# Fitting an antibody Fv to a helical, charged site on an SbtR-like regulator

This site asks a binder to do two kinds of chemistry at once. One stretch of helix offers small residues with little to grip, while the surface around it mixes acids and bases so closely that a charge suited to one neighbor may repel the next. The target is a transcriptional regulator SbtR-like C-terminal domain-containing protein from an unclassified Mycolicibacterium.

Target sequence: MQTSDRGFKEVLGGMAQYGYGVDANQDCLTPALTALLDRAKRDGALREDIEPADIGALALVLSSLSTTSQPELWRRYFGVVLDGLARPAEGADPLPLAPPTDEEVVDILHGLNPGLR

Starting Fv: VH: EVKLLESGGGLVQPGGSLKLSCAASGFIFMLEIMNWVRQAPGKGLEWIGEIFADGIEINYTPSLKDKFIISRDNAKNTLYLQMIKVRSEDTALYYCVRMGYYRHKSPSWGQGTLVTVSA VL: QAVVTQESALTTSPGETVTLTCRSSTGIGGRNNYANWVQEKPDHLFTGLIGGTSNRIPGVPARFSGSLIGDKAALTITGAQTEDEAIYFCALRIPDTTVFGGGTKLTVL

All structures and binding changes here come from computer prediction, with nothing measured in the lab. Numbering is sequential along each chain. Each variant is made from, and compared with, the best design so far, which I call the template.

At the outset, VH CDR-H1 and CDR-H2 lie along the target helix from T30 to R42. CDR-H3 reaches target K41, E51 and D102, and VL CDR-L1 meets the loops carrying target E48 and R87.

## The helix face and its flanks

Given VH I to G at position 33 and VH D to R at position 54, the model expects greatly diminished binding. In the template, VH I33 rests against target D38, and VH D54 against target P31 and A35. The variant has no reliable placement. Lost packing or a long cation in a tight spot could each be responsible.

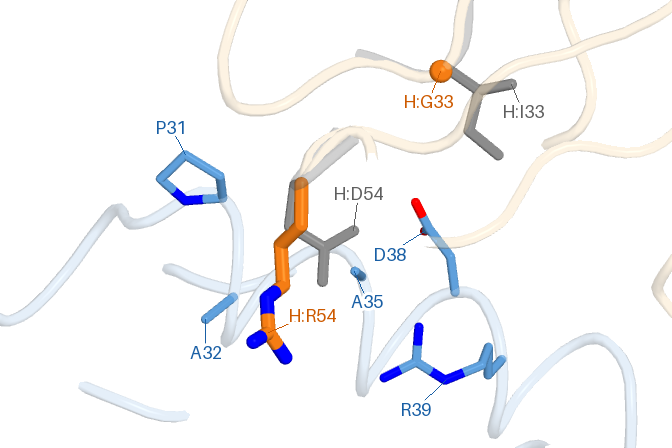
VH D to R at position 54 and I to G at position 33, overlaid on the earlier pose near target P31, A35, D38 and R39, with old side chains gray, new ones orange and target residues blue. These views use one predicted model apiece and draw its polar contacts as dashes; the text counts only contacts that most of the models share.

Should VH Y to K at position 102 and VL R to M at position 31 be made, recognition is predicted to deteriorate. VH Y102 lies against target D38, K41 and R42 and makes a backbone hydrogen bond with K41, whereas lysine holds no lasting contact. VL R31 meets target G44 and R87, but methionine only grazes R87. Both positions lose contact, so either may contribute.

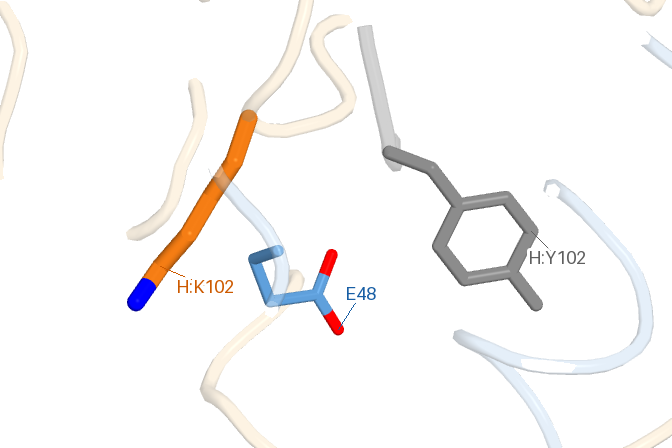
VH Y to K at position 102, with the old binder overlaid on the new pose and target E48 drawn.

If VH takes L to E at position 31 and Y to S at position 101, it is expected to bind less strongly. VH L31 touches target L29 and T30. Glutamate keeps T30 but brings a negative charge close to target D102, a plausible penalty. Neither residue at VH 101 has a stable contact, although neighboring VH Y102 loses its D38 packing and K41 hydrogen bond.

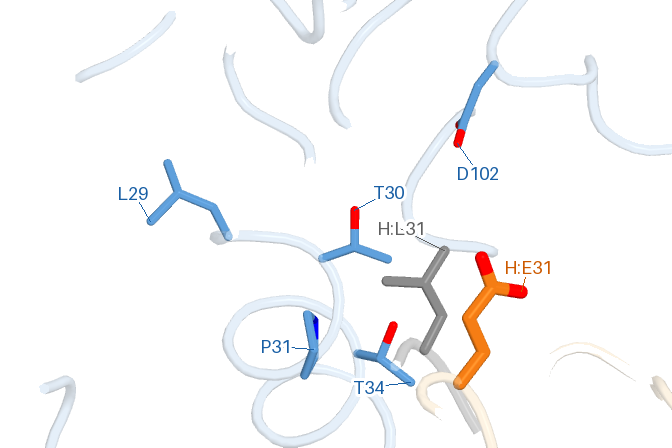
VH L to E at position 31, with target L29, T30, P31, T34 and D102.

With VH I to Y at position 33 and VH Y to R at position 102, predicted binding falls sharply. Both original residues touch target D38, and without them the model finds no convincing pose. Tyrosine may crowd the helix, or arginine may be unwelcome beside target K41 and R42.

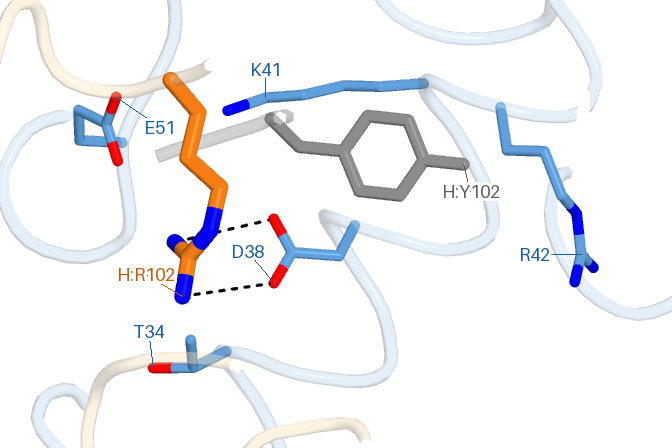
VH Y to R at position 102, with target T34, D38, K41, R42 and E51.

Should VH D to N at position 54 be made alone, modelled recognition deteriorates severely, and the Fv no longer docks reliably. Asparagine is almost the same size as aspartate, which suggests that the carboxylate itself matters. The original contacts with uncharged target P31 and A35 do not explain why.

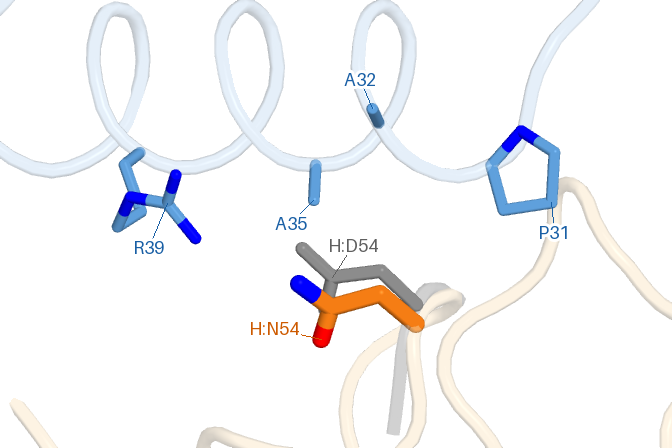
VH D to N at position 54, overlaid on the earlier pose near target P31, A32, A35 and R39.

If the substitutions are VH D to Y at position 54 and VL Y to V at position 34, the Fv is predicted to bind far less strongly. No dependable pose remains. Valine cannot reproduce the hydrogen bond from VL Y34 to target E48, and the loss of VH D54, already costly on its own, may be explanation enough.

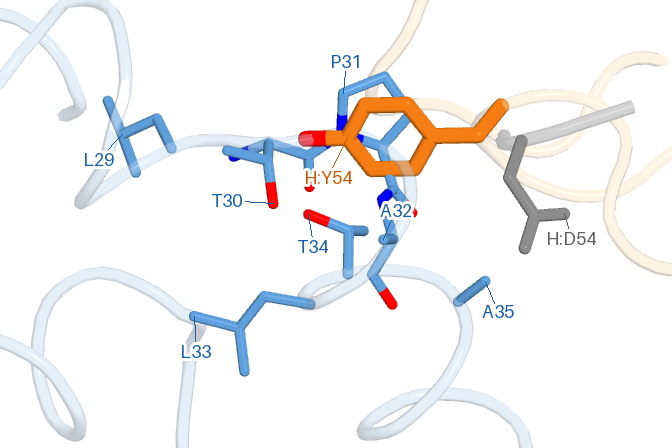
VH D to Y at position 54, overlaid on the earlier pose along target L29 to A35.

## The end of the helix and the neighboring loop

Given VL Y to R at position 34, the model expects improved binding. The tyrosine touches and hydrogen bonds to target E48. Arginine forms a salt bridge with that glutamate and also hydrogen bonds to the backbone of target K41. Its long, multiple-donor side chain apparently gains more from these two partners than it pays for approaching positively charged target R87. This variant becomes the template.

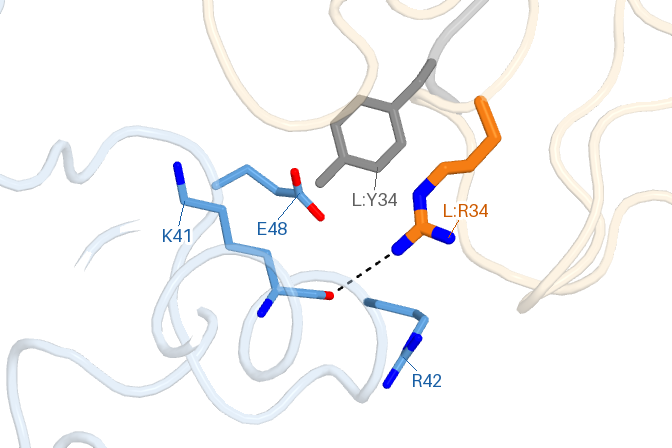
VL Y to R at position 34, with target K41, R42 and E48.

Should VL D to W at position 96 be made, predicted recognition continues essentially unaltered. The aspartate's salt bridge with target R42 gives way to tryptophan packing on the same arginine. Aromatic rings often sit well against arginine, so this may be an even trade. The template keeps D96.

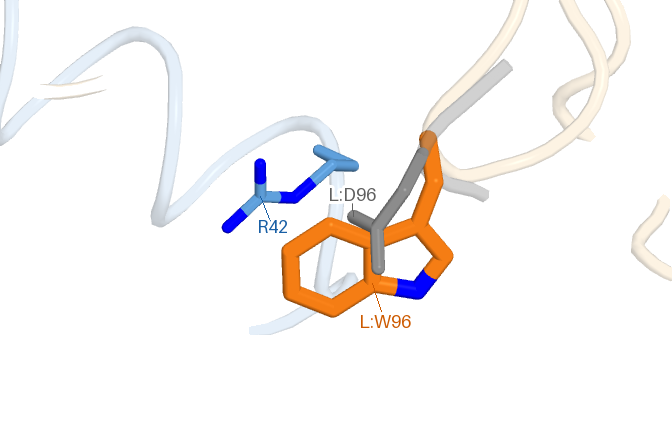
VL D to W at position 96, with target R42.

If VH R to F at position 103 is combined with VL G to R at position 30, the Fv is expected to bind less strongly. VH R103 bridges to target E51 and D102, while phenylalanine settles against target D49 and P94. VH K105 picks up E51, but VH Y102 loses much of its hold on the helix. VL 30 has no persistent contact either way, so I suspect the CDR-H3 change, though it is not isolated.

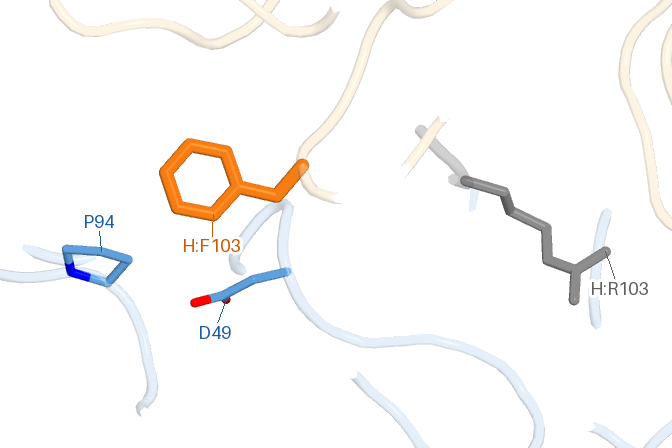
VH R to F at position 103, with the old binder overlaid on the new pose near target D49 and P94.

## The VH loops along the helix and near target D102

Given VH L to W at position 31 and VH M to G at position 99, the model expects diminished binding. Leucine contacts target L29, T30 and T34. Tryptophan gives up T30, reaches D102 and V105, and hydrogen bonds to the L29 backbone. Meanwhile, VH A53 leaves target T34 and VH R103 loses its bridge to target E51. The ring may disturb its neighbors, or glycine at VH 99, a position without steady target contact, may loosen CDR-H3.

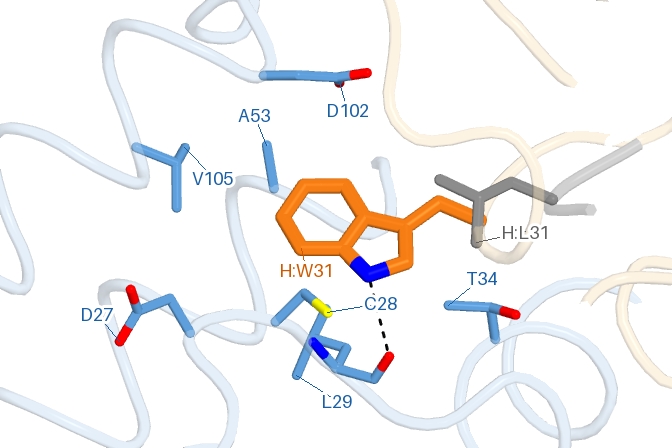
VH L to W at position 31, with target residues including L29, T34, D102 and V105.

Should VH A to F at position 53 be made, recognition is predicted to deteriorate drastically. Alanine's methyl group sits against target P31 and T34, and with phenylalanine the model cannot place the Fv with confidence. The likeliest reading is that a ring has no room this close to the helix.

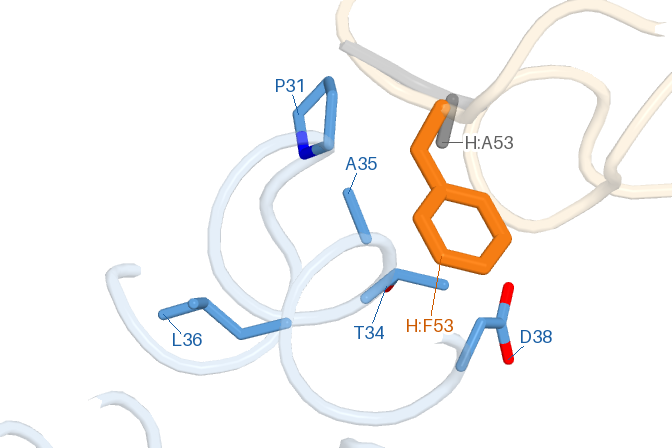
VH A to F at position 53, overlaid on the earlier pose near target P31, T34, A35 and D38.

If VH D to T at position 54 accompanies VL R to K at position 93, modelled binding is much weaker, with no trustworthy pose. VL R93 sits near the like charge of target R42, and lysine retains that charge. Threonine removes the VH 54 carboxylate beside target P31 and A35, the more likely cause given the asparagine result.

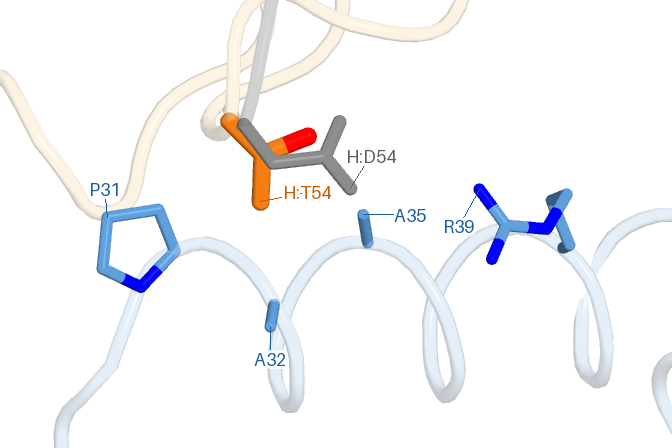
VH D to T at position 54, overlaid on the earlier pose near target P31, A32, A35 and R39.

Given VH L to R at position 31 and VH H to S at position 104, the model expects improved binding. Arginine keeps only target T30 of leucine's packing partners but adds a salt bridge to target D102. Histidine only brushes target E51, and serine makes no regular contact. Elsewhere, VH D54 gains target A32 and VH I28 leaves target D102. Charge pairing would fit both this result and the glutamate variant, although serine's share is unknown. Both substitutions enter the template.

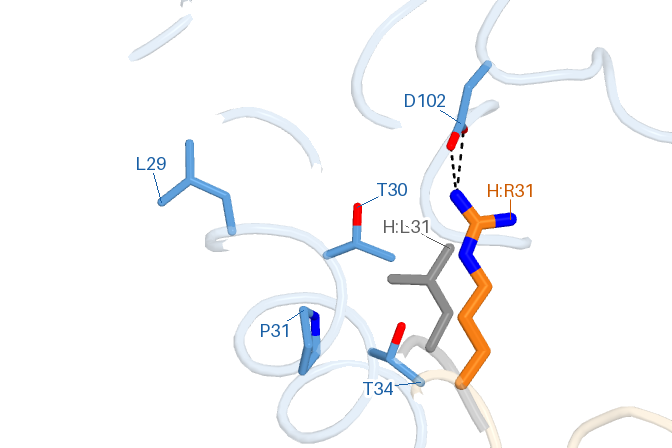
VH L to R at position 31, with target L29, T30, P31, T34 and D102.

Should VH R to W at position 31 and VH G to P at position 100 be made, predicted recognition deteriorates. Tryptophan again hydrogen bonds to the target L29 backbone and touches T34, D102 and V105, but the D102 salt bridge is gone. So are the bridges from VH E57 to target R39 and VH R103 to target E51. Proline makes no stable target contact, though it could reshape CDR-H3.

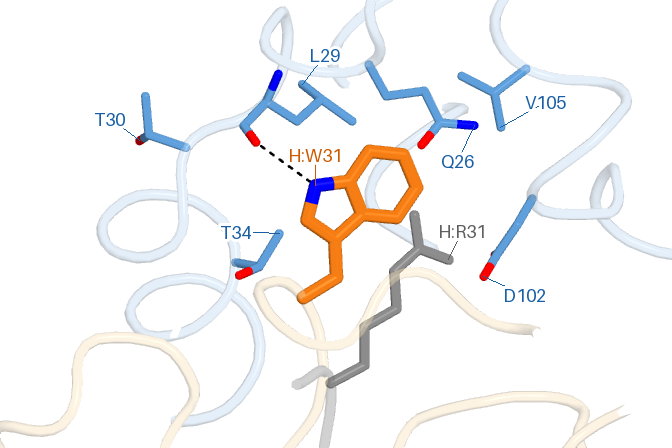
VH R to W at position 31, with target residues including L29, T30, T34, D102 and V105.

If VH R to W at position 31 is paired with VH M to G at position 99, the Fv is expected to bind far less strongly. The ring spreads over target C28, L29, T34, P52, A53 and D102, while VH 99 still has no steady partner. The salt bridges from VH 31 to target D102 and VH K105 to target E48 disappear. Broader packing does not seem to compensate, though the contacts leave the size of the drop unexplained.

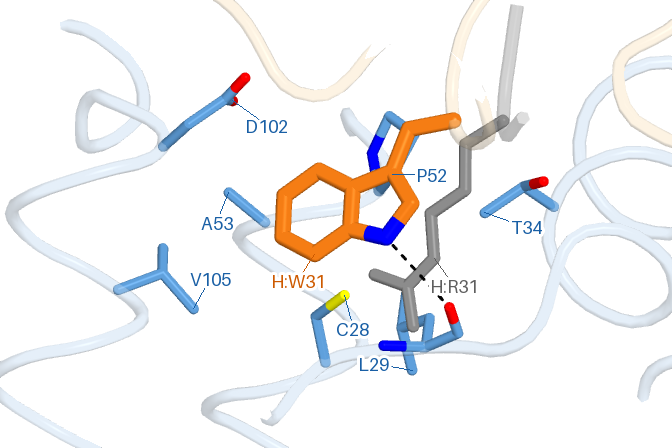
VH R to W at position 31, with the old binder overlaid on the new pose near target C28, L29, T34, P52, D102 and V105.

Given VH R to W at position 31 and VL I to T at position 94, the model expects diminished binding. Tryptophan exchanges the target D102 bridge for contacts with L29, T34, P52 and V105, and CDR-H3 loses its bridges to target E48 and E51. VL 94 has no consistent contact before or after. Tryptophan has now fared poorly alongside three different substitutions, which points to it without isolating it.

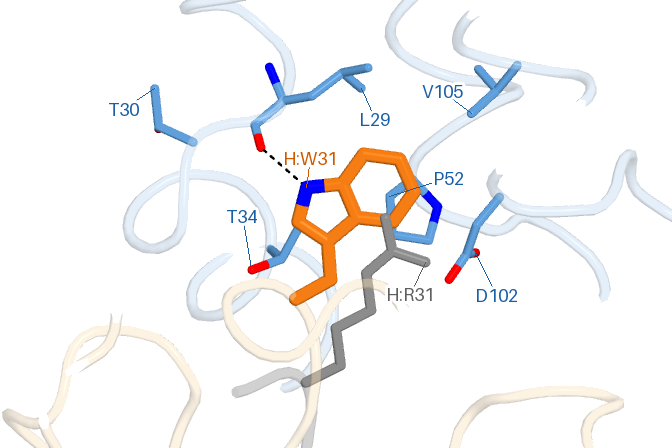
VH R to W at position 31, with target L29, T30, T34, P52, D102 and V105.

Should VH D to R at position 54 and VH Y to T at position 102 be made, predicted recognition deteriorates sharply, leaving no credible pose. VH D54 covers target P31, A32 and A35, and VH Y102 covers target D38, K41 and R42. Changing both probably weakens the grip at each end of this helical stretch.

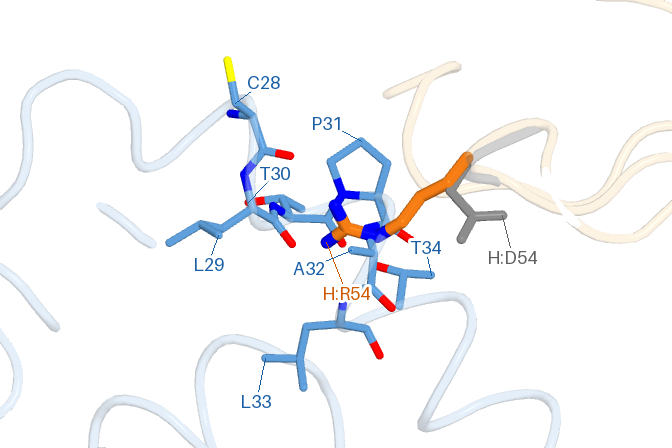
VH D to R at position 54, overlaid on the earlier pose along target C28 to T34.

## What the target asks of a binder

The best design carries VL Y to R at position 34, VH L to R at position 31 and VH H to S at position 104. Its predicted binding is far better than that of the starting Fv, with moderate confidence in the modelled interface.

Final Fv: VH: EVKLLESGGGLVQPGGSLKLSCAASGFIFMREIMNWVRQAPGKGLEWIGEIFADGIEINYTPSLKDKFIISRDNAKNTLYLQMIKVRSEDTALYYCVRMGYYRSKSPSWGQGTLVTVSA VL: QAVVTQESALTTSPGETVTLTCRSSTGIGGRNNRANWVQEKPDHLFTGLIGGTSNRIPGVPARFSGSLIGDKAALTITGAQTEDEAIYFCALRIPDTTVFGGGTKLTVL

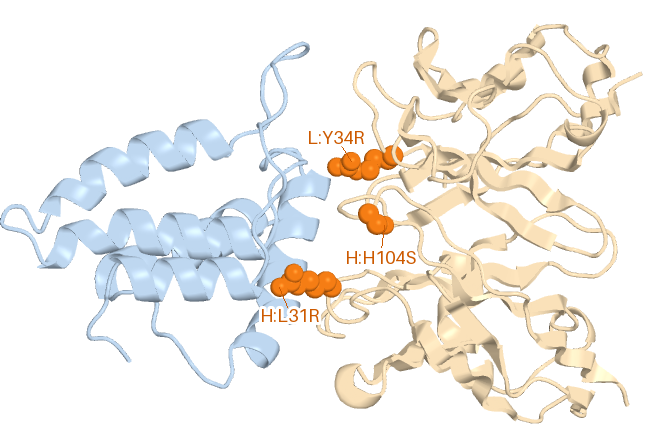
The whole final complex, with the target pale blue, the binder pale orange and the side chains that differ from the start as orange spheres.

Against the small helix residues, target P31 to A35, the predictions favor a close fit, with alanine at VH 53 and aspartate at VH 54. Further along, they favor keeping VH I33 on target D38 and VH Y102 across D38, K41 and R42, though neither is changed alone. VH F52 and E57 also engage this helix but are untested. Target R42 accepts either aspartate or tryptophan at VL 96.

For the flanking acids, the predictions favor long, positive side chains. The clearest case is VL R34, which pairs with target E48 and reaches the K41 backbone. VH R31 at target D102 and VH R103 at target E51 follow the same pattern, on evidence from paired substitutions.

The predictions argue against bulk at VH 53, glutamate or tryptophan at VH 31, and every replacement tried for VH D54, even asparagine. Around the edges of this site, they tend to favor a well-placed salt bridge over a large ring that touches more of the target.